# Stepwise mutation of a minibinder against a B box-type domain-containing protein

The target was a B box-type domain-containing protein from Pyrodictiaceae.

Target sequence: MPKKKKLRLEMLKKSKSLCRVCGMPADYKCKMCGFYFCKQHIGSDKICILCSEALCRLCGKYYAISNCPVCGRIVCDQCSVQITPVVRVCKECYNRLEKPSAWPPQELVRKSSEYRLKLGKLVIELIRQRS

Starting binder: MMLKKILKKLKKYKKFRKLKKMKKKLIKEIEKEAYEDEEMKELYKKYPLMYFFLNDFILKLIAEAKGGGKELSDEEMDKYIKIIEEMLKELENQ

Here is the predicted structure of the unmutated complex.
């Protein structure tokens, strides 16, 4: 390849170094989403604050797949127990509650939906902040 | 944008919520568009919590279409749809 094309590609690579959250120069790549972030918007574990918002609150290792209707925390597959096709309870709440099924199934769905709707509103705000 | 296509089908699902065959057809299409489309997969990388939110909504509609009762009230479904409308508006402003 001609040297001019190689230099141009290198300059284009440098232009990709802007923080997805704030637009400041970014030297850190998030190991989960692959985007770049400044030191203020990525943790020492190389996970950005946006991906961190989606991590299980019990283990911090995997993406959450549900809200616990008891405590509201988002939890992954490994940190929750599925009690209906659409409801999961986190293992902490499941172990503390001797009879989680004592709640009407309708109440568990309502609680899950309430937390999920709040999370949806947070997503709207995150889209605004990153634009 | 594929999210706009999905939103239109979710509104159609709500409109024809009493029609069992229509619901089953629509949710199969929504499932494919939400989980298999490359544009949506890229969007989930940018906004992981969007996947989490959409997945919850879709799972509830699948459960309903399989012969369960209503997993969401009409009012609750409207709230989910409104949130997706707002997500789309913000994405289109970028």
């Amino acid at each position: 390849m001609p040297k001019k094309k190689k230099l141009r590609l290198e300059m284009l690579k440098k232009s990709k170094s802007l923080c997805r959250v704030c637009g400041m120069p970014a030297d850190y790549k998030c190991k989960m989403c692959g985007f770049y972030f400044c030191k203020q918007h990525i943790g020492s574990d190389k996970i950005c604050i946006l991906c961190s918002e989606a991590l299980c609150r019990l283990c911090g290792k995997y993406y959450a797949i549900s809200n616990c209707p008891v405590c509201g925390r988002i939890v992954c597959d490994q940190c929750s127990v599925q009690i209906t096709p659409v409801v999961r309870v986190c293992k902490e709440c499941y172990n503390r509650l001797e009879k989680p099924s004592a709640w009407p199934p309708q109440e568990l769905v309502r609680k899950s939906s309430e937390y999920r709707l709040k999370l949806g509103k947070l997503v709207i705000e995150l889209i605004r902040q990153r634009s | 944008m594929m999210l706009k296509k999905i939103l239109k089908k979710l509104k159609k699902y709500k409109k024809f919520r009493k029609l069992k065959k229509m619901k089953k057809k629509l949710i199969k299409e929504i499932e494919k568009e939400a989980y298999e489309d490359e544009e949506m997969k890229e969007l989930y990388k940018k906004y992981p919590l969007m996947y989490f939110f959409l997945n919850d909504f879709i799972l509830k509609l699948i459960a309903e279409a399989k012969g369960g009762g209503k997993e969401l009230s009409d009012e609750e479904m409207d709230k989910y749809i409104k949130i997706i409308e707002e997500m789309l508006k913000e994405l289109e402003n970028q």

All structures and outcomes were computed, and none was tested experimentally.

1. M50L/K60R/E71I, compared with the starting binder, was predicted to enhance affinity and became the parent, the design carried forward. At binder position 60, lysine had hydrogen-bonded to target S113; arginine bonded to S112 and lay against V86 and S113. Binder L50 and I71 only grazed the target. Arginine's broader contact may have helped, but no mutation was isolated.

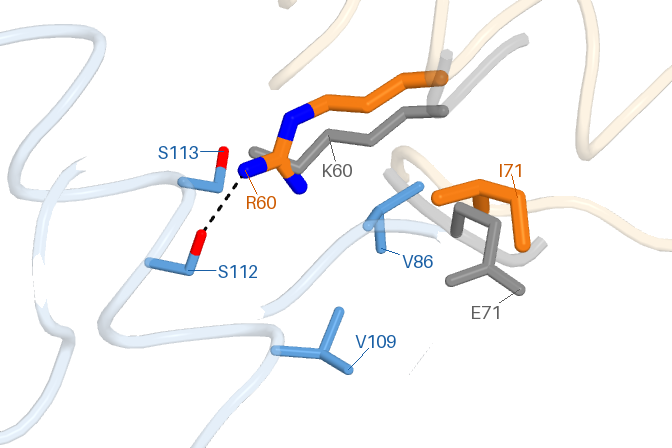
K60R and E71I near target V86, V109, S112 and S113, with old side chains gray, new ones orange and target residues blue. Here and below, any dashes link polar atoms that lie close in one sampled model; only those that persist from model to model count as bonds in the text.

2. L49I/R60G brought a probable impairment of binding. Binder I49 kept leucine's contacts and added target L122 and V123, whereas G60 made no lasting contact. Losing the long, hydrogen-bonding side chain seemed the likelier cost.

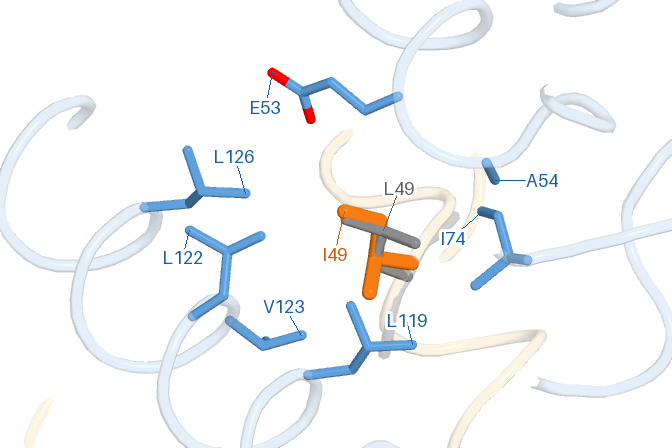
L49I among target E53, A54, L119, L122 and V123.

3. The Y47H/I83K variant was predicted to bind far more weakly than the parent and could not be placed reliably. Binder Y47 had rested on target I127, and I83, in helix 5, on L117 and G120. Both mutations brought more polar groups to nonpolar surface, so either could have been responsible.

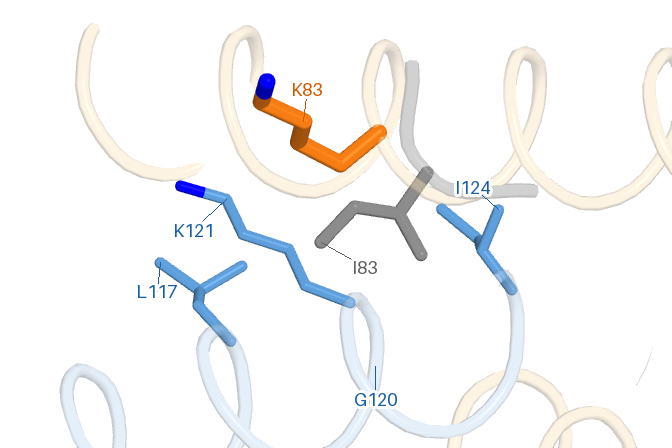
I83K, overlaid on the earlier pose, beside target L117, G120, K121 and I124.

4. D56Q/R60K was predicted to reduce affinity sharply and left the pose uncertain. Binder D56, in helix 4, had formed a salt bridge with target R116, which neutral glutamine cannot do. Since the starting binder had docked with K60, suspicion fell mainly on D56Q.

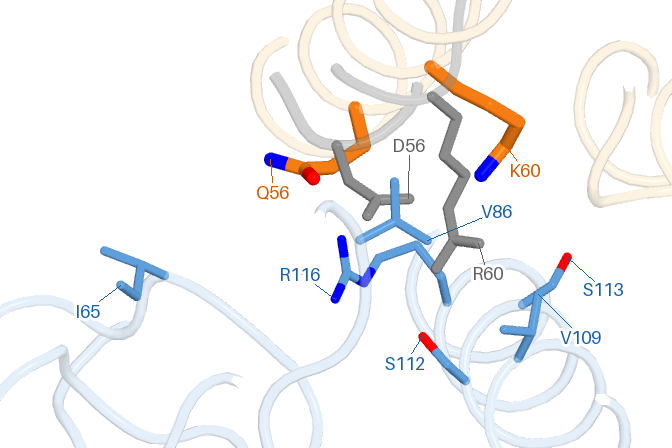
D56Q and R60K, overlaid on the earlier pose, near target V86, S112, S113 and R116.

5. For D56E/E76M/E90H, the probable result was impaired binding. Binder E56 retained the salt bridge to target R116. M76 replaced a hydrogen bond to target S113 with packing on S113 and L117, while H90 lost the bridge to R128 and the contact with I127. The cost could not be assigned to one change.

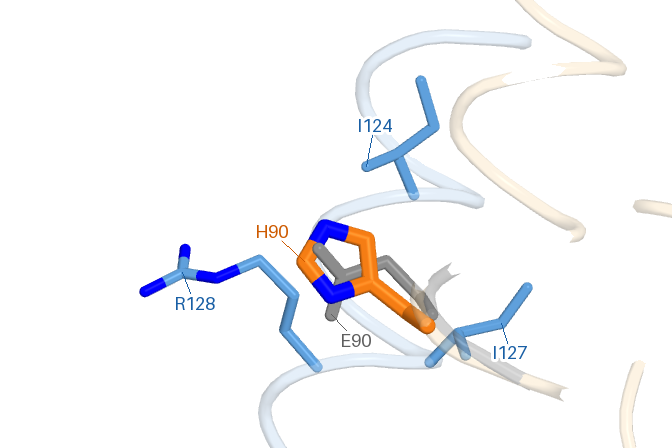
E90H beside target I124, I127 and R128.

6. The M87F/Q94E variant was a much weaker binder than the parent in the prediction. Binder F87 still met target V123 and I127 but no longer G120, where flexible methionine may fit better than a rigid ring. At the binder's C terminus, E94 lost glutamine's hydrogen bond to the backbone of target I127, another possible cost.

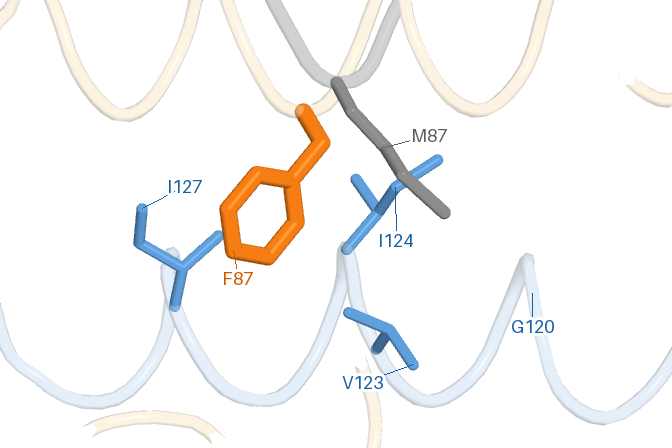
M87F against target G120, V123, I124 and I127.

7. L49V/R60S was predicted to lower affinity greatly, and the binder shifted on the target. Binder V49 touched target L119 and V123 but no longer E53 or A54. S60 lost the hydrogen bond to target S112 and only brushed P85 and V86. Shortening both side chains plausibly loosened helix 4.

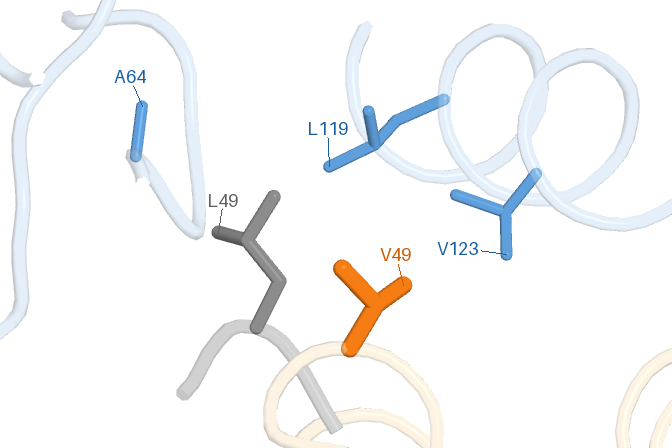
L49V near target A64, L119 and V123, with the old binder overlaid on the new pose.

8. D56K/E86L meant a probable severe loss of binding, with no dependable pose. Binder E86 had lain against target I124, a contact that leucine could reasonably keep. D56K, however, replaced the acid paired with target R116 by a positive charge, making repulsion the more natural explanation.

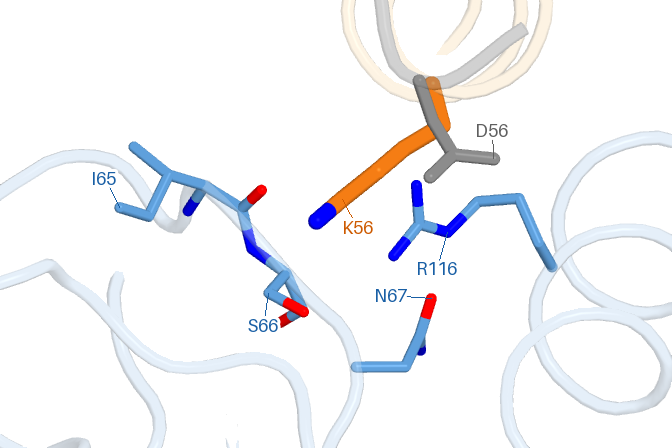
D56K, overlaid on the earlier pose, near target I65, S66, N67 and R116.

9. The L72M/E86M variant was modelled as about as strong a binder as the parent, which was retained. Binder M86 lay against target I124 as glutamate had, and M72 gave up only a marginal contact with S113. Position 86 apparently did not require a charge.

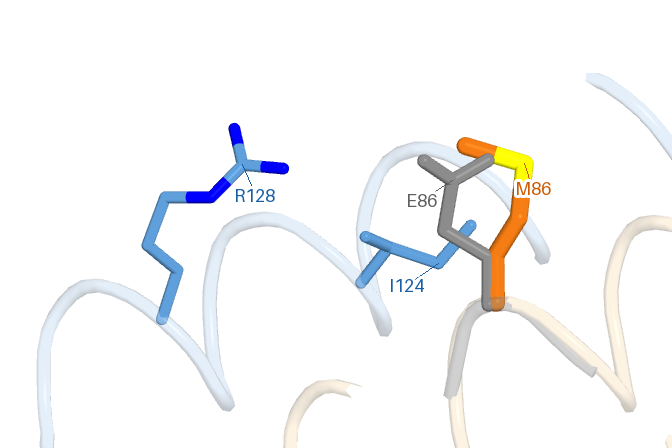
E86M beside target I124 and R128.

10. F52L/K79E was predicted to enhance affinity and became the parent. Binder L52 kept phenylalanine's contacts with target A64, I65, I74, R116 and L119, dropped S66 and N67, and gained a backbone hydrogen bond to R116. Binder E79 stayed against target L117. The smaller residue may have seated helix 4 better, or the acid may have suited this basic target helix.

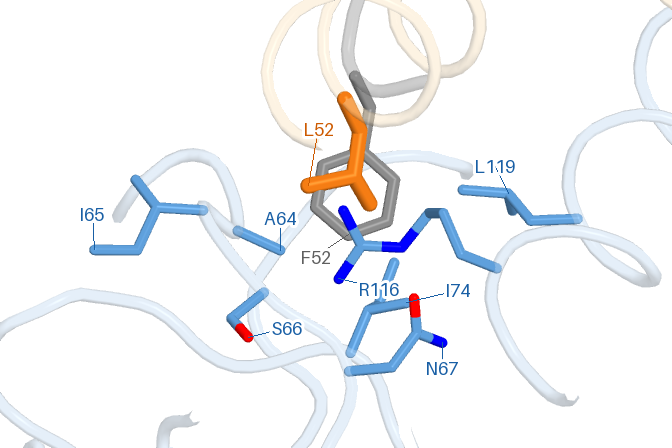
F52L among target A64, I65, S66, N67, I74, R116 and L119.

11. Y47H/L52F/D56Q gave a probable large impairment, and no credible pose emerged. Binder F52 had docked in earlier parents. The other mutations, which removed the tyrosine on target I127 and the acid facing R116, had each accompanied a lost pose before and were the stronger suspects.

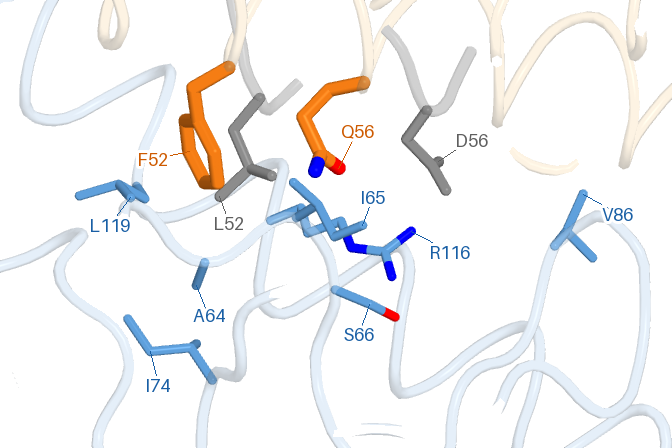
L52F and D56Q near target A64, I65, R116 and L119.

12. The P48W/F53K/L59S variant was expected to bind far more weakly than the parent, and its placement was unresolved. Binder P48 had nestled against target L50, A54 and Y63, where tryptophan may be too bulky. F53K put a positive charge where phenylalanine had met target R116 and G120. Binder L59 had scarcely reached target V86, although serine might have destabilized the binder itself.

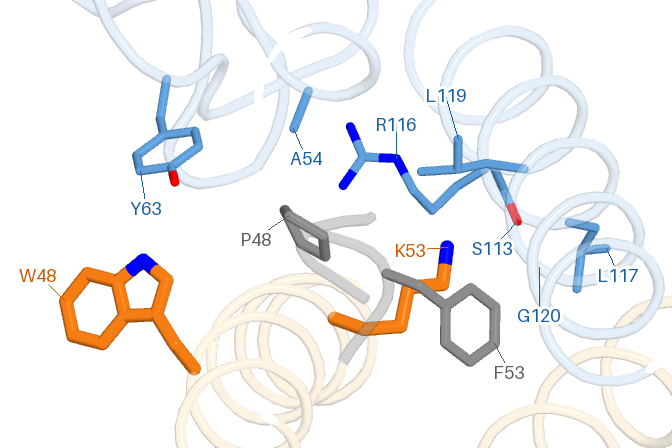
P48W and F53K, overlaid on the earlier pose, near target A54, Y63, R116 and G120.

13. P48L/R60L was predicted to reduce affinity steeply, again without a reliable pose. Leucine at binder position 60 could not reproduce the hydrogen bond to target S112. At position 48, it replaced a compact proline that may both fit against target Y63 and help start helix 4.

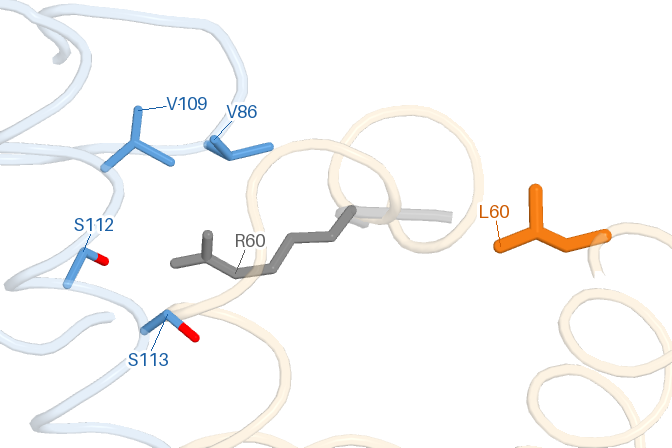
R60L, overlaid on the earlier pose, beside target V86, V109, S112 and S113.

14. R60K/I83N probably made little difference to binding, and the parent stood. Binder K60 hydrogen-bonded to target S112 and S113, supporting the view that D56Q caused the loss in step 4. Binder N83 kept isoleucine's contacts with target G120 and I124 and bonded to the L117 backbone, perhaps compensating for its polarity.

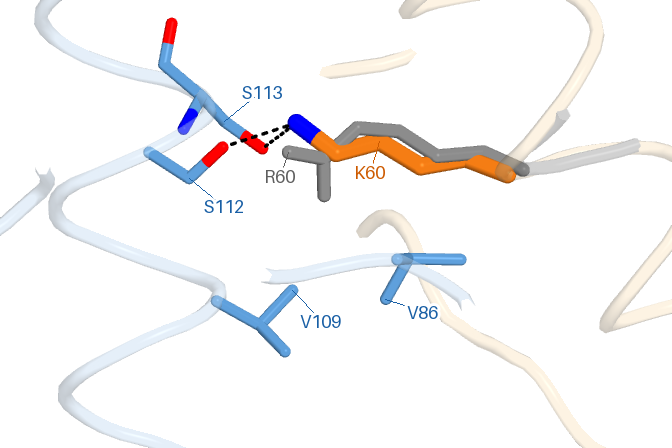
R60K beside target V86, V109, S112 and S113.

15. The N55I/E90G variant was neither clearly stronger nor weaker in predicted binding and was not kept. Binder position 55 had little target contact with either residue. G90 lost the salt bridge to target R128, while binder E79 gained one to K121. The R128 bridge thus seemed dispensable or replaceable, and may not explain step 5.

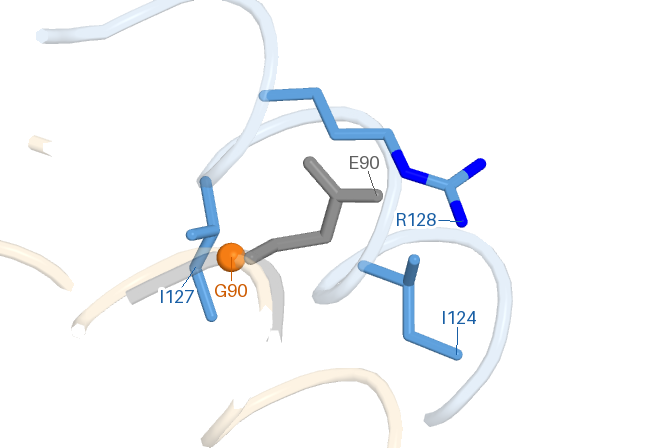
E90G near target I124, I127 and R128.

16. K46Q/L50K was predicted to weaken binding greatly. Binder Q46 gained contact with target R20, K50 only skimmed V123 and I127, and binder I83 lost contact with target K121. These small changes did not explain so large a loss, although a charge beside nonpolar surface may have been costly.

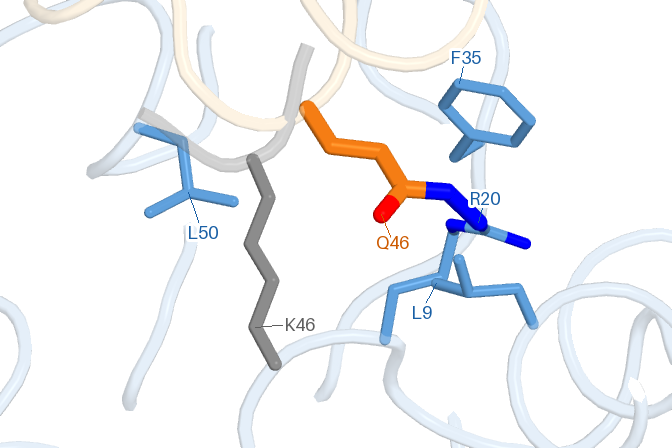
K46Q near target L9, R20, F35 and L50.

17. F53V/E76K was a probable improvement in binding and was carried forward. Binder V53 had only faint contact with target R116 and G120, and K76 lost the hydrogen bond to S113. Elsewhere, binder Y44 and K45 engaged target Y63, and binder K46 replaced K45 against target F35. Removing the ring may have let the helices settle differently, but the local contacts did not explain the gain.

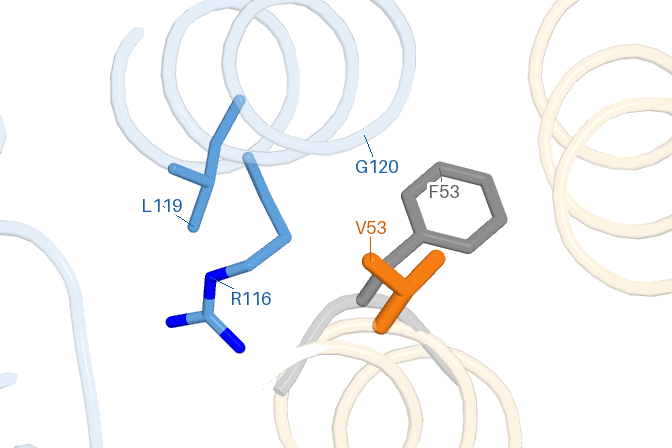
F53V beside target R116, L119 and G120.

The best design came from step 17 and carried M50L/F52L/F53V/K60R/E71I/E76K/K79E. It had a confidently modelled interface and was predicted to bind far better than the starting binder.

Final binder: MMLKKILKKLKKYKKFRKLKKMKKKLIKEIEKEAYEDEEMKELYKKYPLLYLVLNDFILRLIAEAKGGGKILSDEKMDEYIKIIEEMLKELENQ

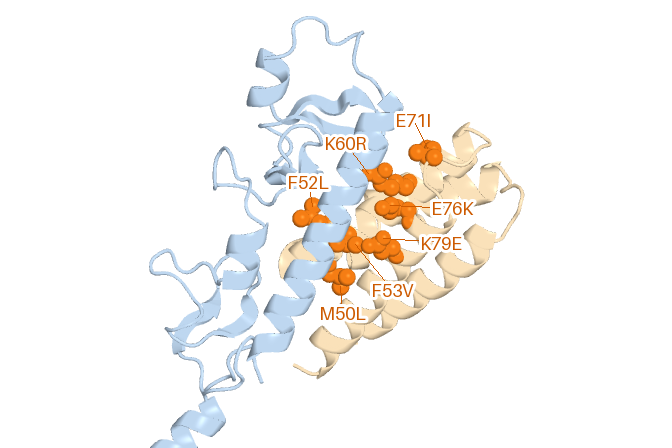
The final complex, with the target pale blue, the binder pale orange and side chains differing from the start as orange spheres.

For this target, the predictions favored a binder whose helix 4 combined nonpolar packing with two polar anchors. One was aspartate at position 56, paired with target R116. The other was arginine or lysine at 60, hydrogen-bonded near target S112 and S113. Around them, the preferred binder residues were Y47 near target R20 and F35, compact P48 against A54 and Y63, and leucines at 49 and 52 around L119.

In helix 5, the predictions favored binder I83 (with asparagine tolerated) and M87 along target G120 and I124. Binder acids at 79, 86 and 90 paired with target K121 and R128, although the last two appeared replaceable.

The predictions argued against neutral or positive residues at binder position 56, short or nonpolar ones at 60, larger ones at 48, histidine at 47, phenylalanine at 87, and lysine at 50, 53 or 83. Because every step combined mutations, each of these preferences remained an inference.